The target is a putative restriction endonuclease domain-containing protein from Cyanobacteriota.

Target sequence: MVQKFYSLTDEELMQVSSQNPELRFERNADGTLETMPPTGGISSNRELKAGAYLLYWVEQHDLGEVFSSSCGFKLANGAVRSPDAAFVAKGRLPQGWDQGTDEFLNLPPDFVIEIRSKTDGLEKLQDKMQEYIENGVQLGWLIDRQNQQGFVYRADGSINQYPATATLNGENVVPGFTLALKSLL

Starting minibinder sequence: QTERERFIQLQVIVAIAKNAFAEEFVNGEITKEEYKEMALEAVKKKLDYKGMDDFTDEEIEDLIDYNVR

Computed backbone of the complex, before any changes:
Amino acid sequence: MVQKFYSLTDEELMQVSSQNPELRFERNADGTLETMPPTGGISSNRELKAGAYLLYWVEQHDLGEVFSSSCGFKLANGAVRSPDAAFVAKGRLPQGWDQGTDEFLNLPPDFVIEIRSKTDGLEKLQDKMQEYIENGVQLGWLIDRQNQQGFVYRADGSINQYPATATLNGENVVPGFTLALKSLL
Amino acid sequence: QTERERFIQLQVIVAIAKNAFAEEFVNGEITKEEYKEMALEAVKKKLDYKGMDDFTDEEIEDLIDYNVR
């Protein structure tokens, strides 16, 4: 069927990514390709802030590693996703992950932040958050700049919506991490 | 260039074309049908420019339909 014909292997995804360095690519669970346009100034600023706040927390607590929007995570369903910021708890990364070939990571992050861009439909991004949770992510923040709100997705299936004035919490997944939602809106 | 490689290249072109009109679609400025038509026209232009015009309209449309679902 057409779907099988369009499925990319890991190697093919990496080849497409290297051939188009100005674009970011993801792979859907069915193996088909997704891409995003070059990041605009607002998105770039907010992605950097999210990563920086999280990195500062990691530097203070030494509880894991932080990854930028350039990192692909291969999920159990076969999707390869690049959240805008990601945290992986200490001990979960394979031995020598940082000592060899620079590859996609074959595990879900523990915590992800996704910042909605002007080209993202809200429902599609909410579906992606559900995919993360269903594939082993413990906590996810969806930052909806267009509607000035945020959503918190949890491993237990709960979802909470927050107004722009809220402070988001890393809970037991990123303990002691808090961030005013307005910082990413 | 193999058939597989050819369709992977098409998929990249479709993904780029889809992104070109995504904002208008997300904002409700165009319908899903208009989005697909605009993407199809952009894909055909790109294929012609690259000298890759041996895909049928049906092949291109099937991939667009799948990607805009």

Every structure and effect on binding described here comes from computation, not from experiment.

## Design 1: Y66I

For the Y66I variant, the predicted strength of binding persists. In a binder loop, Tyr66 touches the target's Gln3, Asp30 and Thr32 and hydrogen-bonds to Asp30. Isoleucine keeps only Thr32, so that hydrogen bond seems dispensable, though new ones elsewhere may compensate. The starting design remains the reference, the best so far.

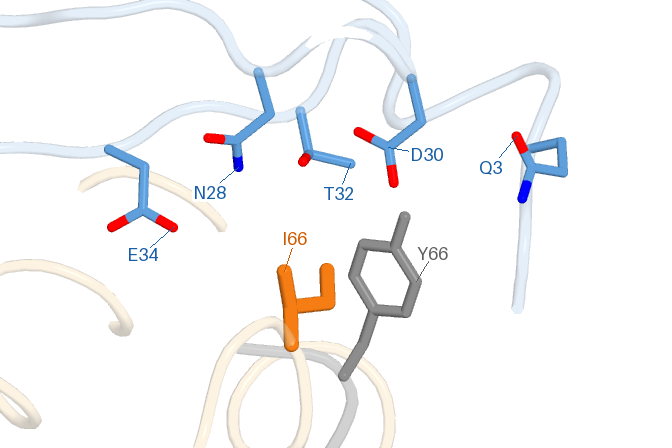
Y66I near the target's Asp30 and Thr32, with the old side chain gray, the new one orange and target residues blue. Only one of the repeated predictions is pictured each time, with dashes for its possible hydrogen bonds; some don't hold up in repeat predictions, and the text doesn't count them.

## Design 2: F7E, Q11M, Y66I

If F7E, Q11M and Y66I are applied together, binding is predicted to go up. On the binder's first helix, position 7 moves from the target's Tyr6 to Phe5. Position 11 trades hydrogen bonds to the target backbone for nonpolar packing against Tyr6 and Leu8, while the binder's Glu59 and Asp62 also engage Tyr6. Y66I was neutral alone, which points toward the other substitutions without separating them. All three enter the reference.

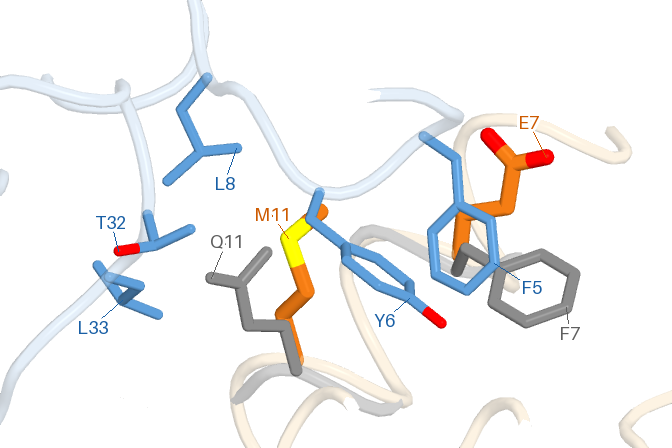
Q11M and F7E beside the target's Phe5, Tyr6 and Leu8.

## Design 3: D62A, L63K

Versus the reference, the D62A/L63K variant is predicted to be a far weaker binder. Both positions, on the third helix, rest against the target's Tyr6. Alanine hardly reaches it, lysine puts a charge where leucine offered a nonpolar surface, and the binder's Glu59 loses its backbone hydrogen bond to Tyr6. Either substitution could be responsible.

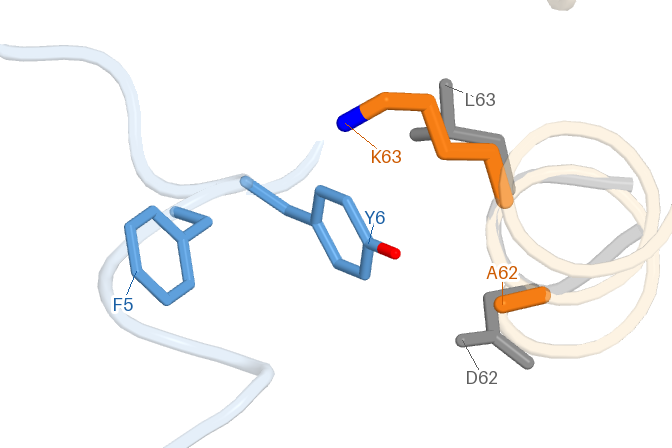
L63K and D62A with the target's Phe5 and Tyr6.

## Design 4: M11I

For the M11I variant, modelled binding holds steady. The branched isoleucine keeps the target's Tyr6 but touches Leu33 instead of Leu8. The site apparently accepts either hydrophobic shape, and the reference keeps methionine.

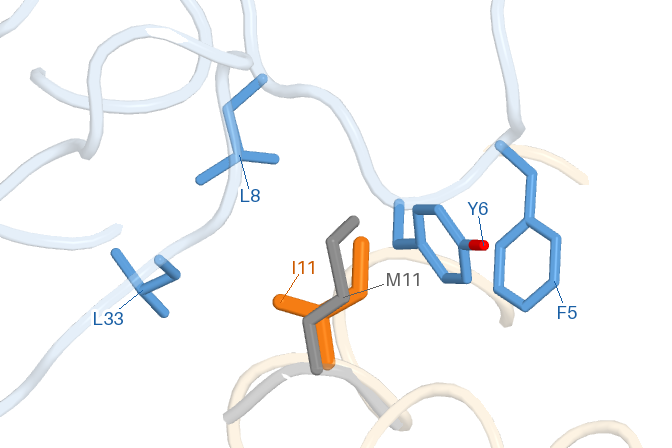
M11I among the target's Phe5, Tyr6, Leu8 and Leu33.

## Design 5: L10I, I16H, E59V

If L10I, I16H and E59V are introduced, binding is expected to stay flat. On the first helix, positions 10 and 16 keep their target partners, Phe5 and Leu23. Val59, on the third, packs against the target's Phe5 and Tyr6 but lacks the backbone hydrogen bond seen with glutamate. With the main partners preserved, little seems to change, and none of these is kept.

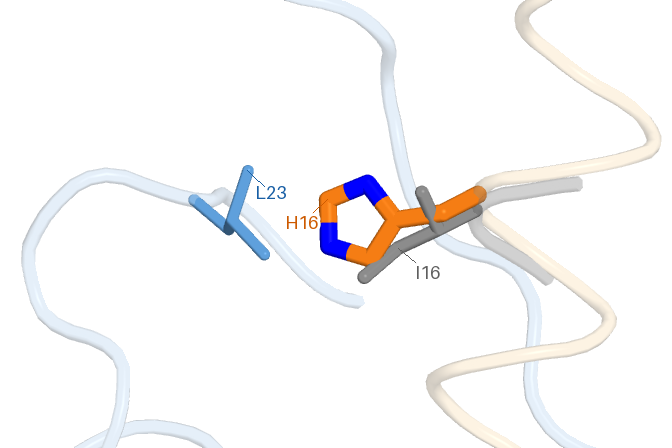
I16H against the target's Leu23.

## Design 6: I8L, N19I

Against the reference, the I8L/N19I variant is predicted to be the stronger binder. Leucine at binder position 8 keeps the target's Leu8 and Glu12 and also reaches Val16. Farther along the first helix, Ile19 gives up asparagine's hydrogen bond to the target's Thr35 backbone, still covers Thr35, Met36 and Pro37, and adds Thr119. Broader nonpolar packing is a plausible cause, and both substitutions are carried forward.

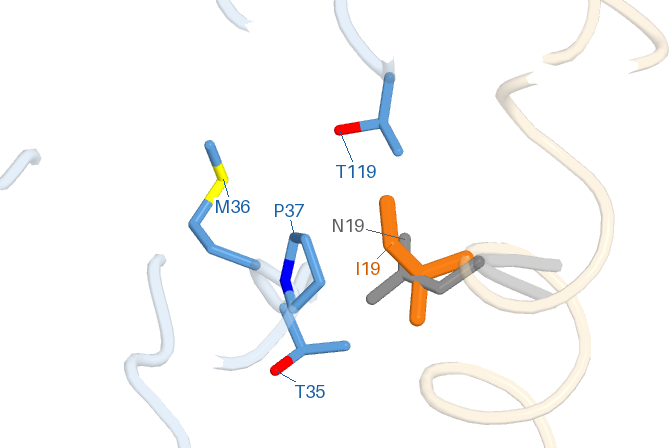
N19I with the target's Thr35, Met36, Pro37 and Thr119.

## Design 7: E7M, E58L, R69Q

For the E7M/E58L/R69Q variant, the computed strength of binding shrinks. The binder's terminal Arg69 forms salt bridges with the target's Glu123 and Asp127, whereas neutral glutamine finds no stable partner. Met7 adds a contact with the target's Tyr6, but the binder's Leu10, Phe55 and Glu59 all leave Phe5. Position 58 makes no lasting contact either way. The cost could lie at either disturbed patch.

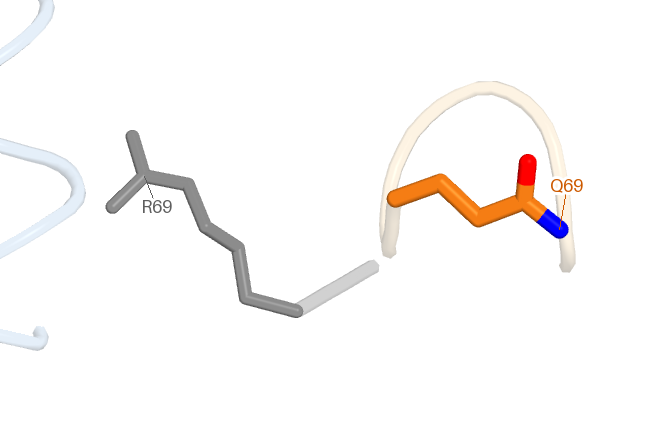
R69Q with the old binder laid onto the new pose, where no target residue is close enough to draw.

## Design 8: A15I

If A15I is applied, modelled binding goes down. Ala15, midway along the first helix, sits against the target's Thr35. Isoleucine spreads onto Leu33 and Glu34 as well, but one helical turn away the binder's Ile19 loses Pro37 and Thr119. I suspect the extra bulk props the helix away from the target strand.

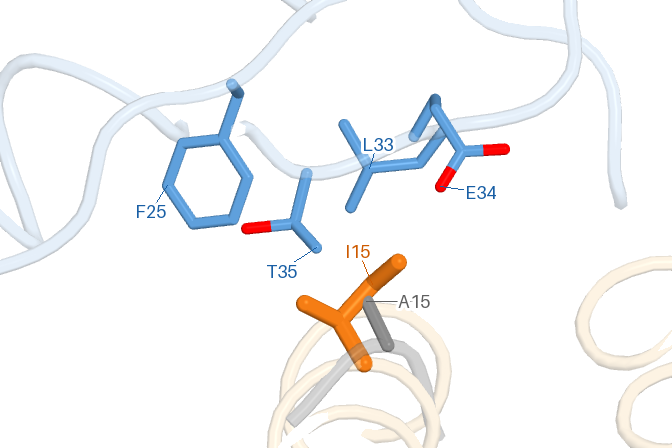
A15I facing the target's Leu33, Glu34 and Thr35.

## Design 9: A15G

Compared with the reference, the A15G variant is expected to bind more strongly. Glycine only grazes the target's Thr35, yet the binder's Met11 gains Phe5, and its Asp62 and Asn67 form hydrogen bonds to Tyr6 and Glu34. A few contacts are lost too. Glycine usually costs helix stability, but the trend from isoleucine through alanine to glycine suggests that room matters more here. Gly15 joins the reference.

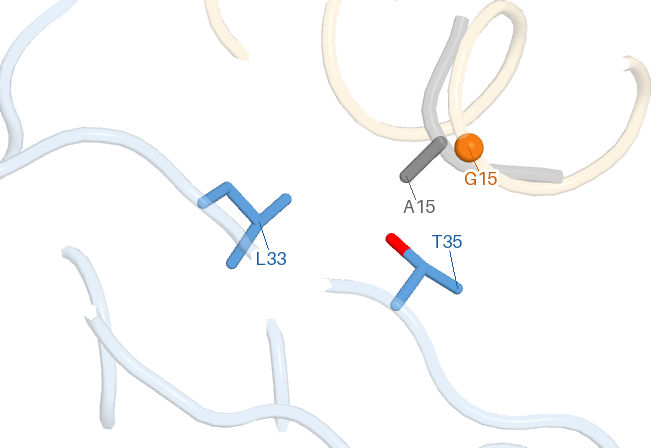
A15G opposite the target's Leu33 and Thr35.

## Design 10: E7D, E58L

For the E7D/E58L variant, predicted binding weakens. In the current reference, the binder's Glu58 forms a salt bridge with the target's Lys4, which leucine cannot replace. The shorter Asp7 still touches the target's Phe5, but the binder's Leu10, Phe55 and Glu59 again let go of it. Design 7 shares E58L, so neither result isolates position 7.

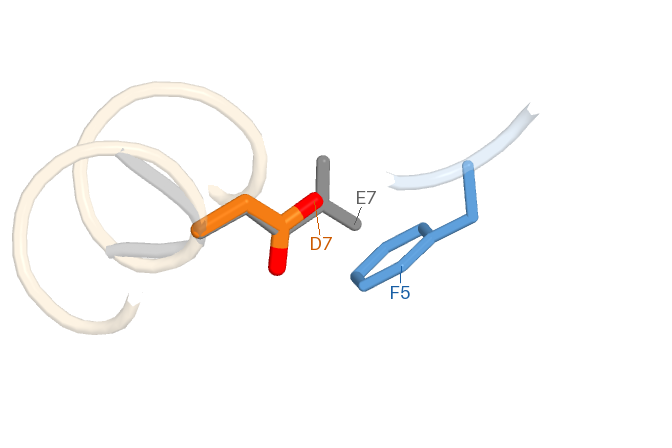
E7D next to the target's Phe5.

## Design 11: I19N

If I19N restores the original residue, binding is predicted to stay level. Asparagine hydrogen-bonds to the backbone of the target's Thr35 and Met36 and still touches Pro37, apparently a fair exchange for isoleucine's packing. This hints that I8L drove the gain in design 6, although Gly15 has since changed the surroundings. Ile19 stays.

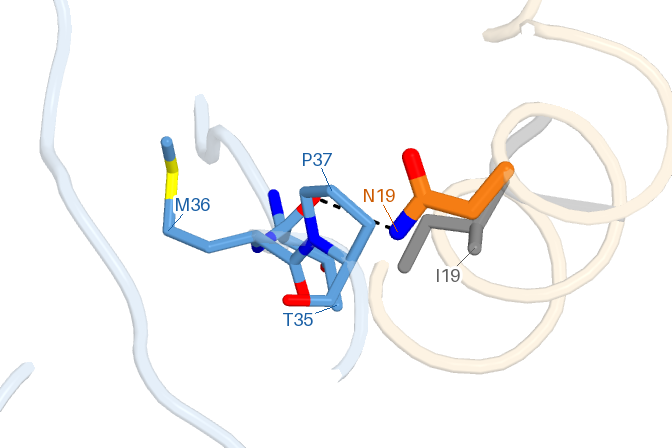
I19N alongside the target's Thr35, Met36 and Pro37.

## Design 12: E7W

Versus the reference, the E7W variant is the weaker binder in the model. Tryptophan touches both Phe5 and Tyr6 of the target, but the binder's Leu10, Met11 and Phe55 lose Phe5. This time position 7 is changed alone, and its large ring appears to displace more useful packing than it supplies.

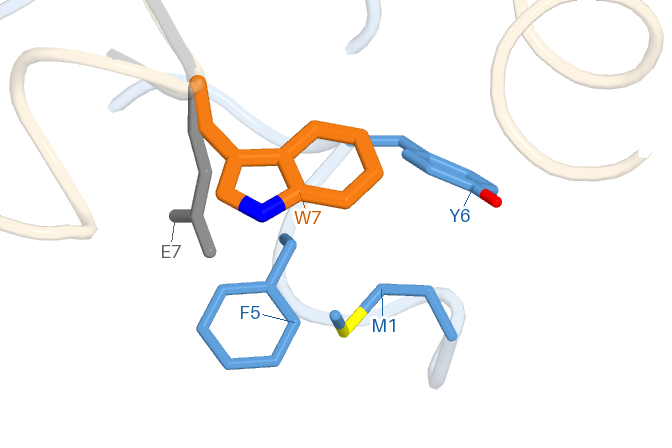
E7W near the target's Met1, Phe5 and Tyr6.

## Design 13: R4F

For the R4F variant, the predicted strength of binding shrinks sharply. Near the start of the first helix, Arg4 hydrogen-bonds to the backbone of the target's Phe5 and Ser7 and forms a salt bridge with Glu12. Phenylalanine lies against the target's Leu8 and Glu12 but can make none of those bonds. The binder's Leu8 and Met11 lose contacts too, so the arginine probably anchors this whole end of the helix.

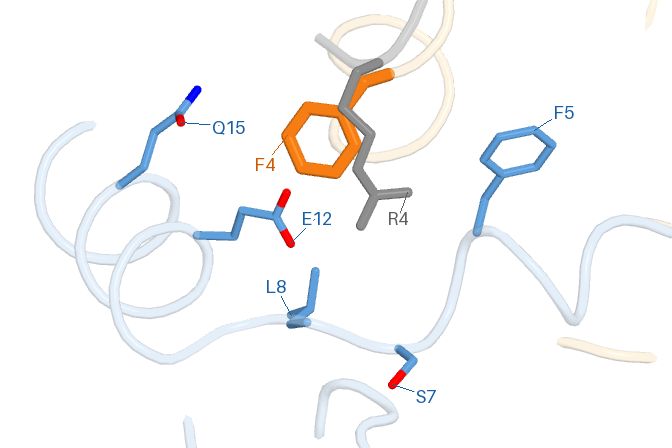
R4F with the target's Phe5, Ser7, Leu8 and Glu12.

## Design 14: E7N, F55Y, E59L

If E7N, F55Y and E59L are combined, binding is expected to go down. Asn7 keeps the target's Phe5, and Leu59 touches both Phe5 and Tyr6. However, Tyr55, in a binder loop, loses the contact phenylalanine had with Phe5, and the binder's Leu10 and Asp62 lose packing on Phe5 and Tyr6, respectively. The cluster around Phe5 seems to loosen again, though no single substitution can be blamed.

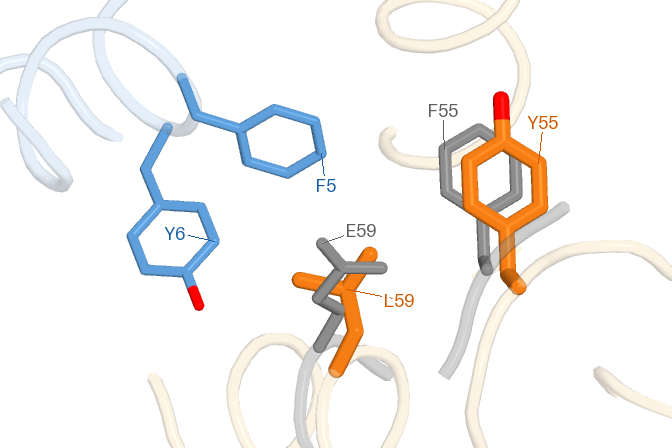
E59L and F55Y by the target's Phe5 and Tyr6.

## Design 15: I16E, R69Y

Beside the reference, the I16E/R69Y variant is predicted to be an equally good binder. Glu16 keeps the target's Leu23, despite bringing a like charge close to Glu22. Tyr69 gives up arginine's salt bridges but lies along the target's Glu123, Lys124 and Asp127 and hydrogen-bonds to Asp127. Unless the substitutions offset each other, a positive charge at position 69 seems optional. Neither is kept.

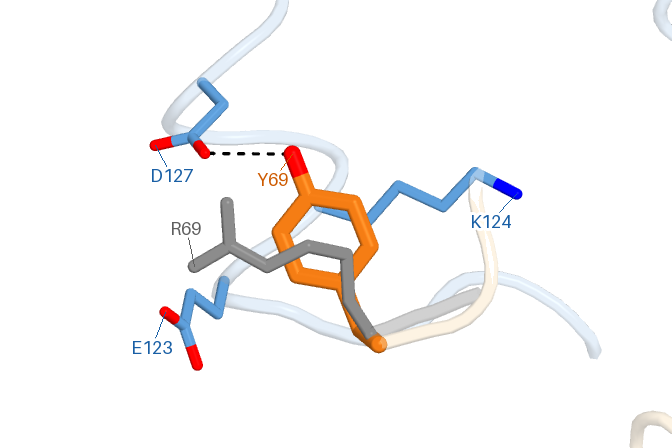
R69Y against the target's Glu123, Lys124 and Asp127.

## What the target asks of a binder

The best design overall is design 9, which carries F7E, I8L, Q11M, A15G, N19I and Y66I. It is predicted to bind far better than the starting design, with a confidently modelled interface.

Final sequence: QTERERELQLMVIVGIAKIAFAEEFVNGEITKEEYKEMALEAVKKKLDYKGMDDFTDEEIEDLIDINVR

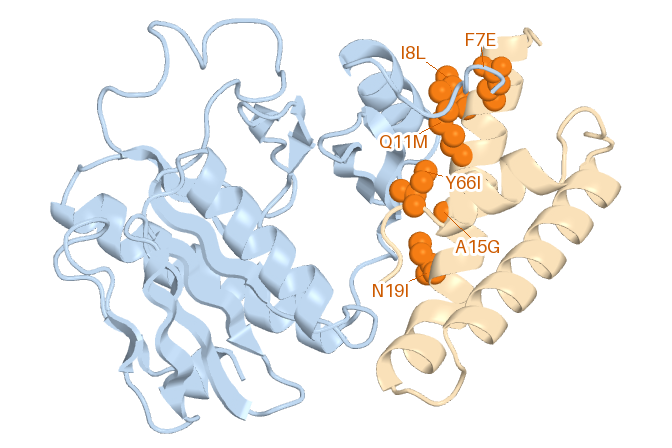
The final complex, with the target pale blue, the binder pale orange and side chains that differ from the start as orange spheres.

Above all, the predictions favor a secure hold on the target's N-terminal segment. Binder Arg4 supplies backbone hydrogen bonds and a salt bridge to Glu12. Binder Leu10, Met11, Phe55, Glu59, Asp62 and Leu63 gather around the target's Phe5 and Tyr6, with Glu58 and Asp62 pairing with Lys4. At binder position 7, every design that replaces glutamate fares worse and loosens the packing on Phe5, although only tryptophan is tested alone.

Farther along the first helix, the models favor leucine at 8, a hydrophobic residue at 11 and glycine at 15. Position 19 can either pack or hydrogen-bond, and positions 16 and 66 appear tolerant. The binder's Ala22, Glu23 and Val26 meet the target's Lys118–Gly121 loop but are never varied. Position 69 seems best served by a side chain that reaches the target's Glu123 and Asp127, as arginine and tyrosine do.

The predictions argue against replacing Arg4 with phenylalanine, adding bulk at 7 or 15, and pairing alanine at 62 with lysine at 63. A larger side chain that gains contacts of its own can still weaken modelled binding when its neighbors lose theirs.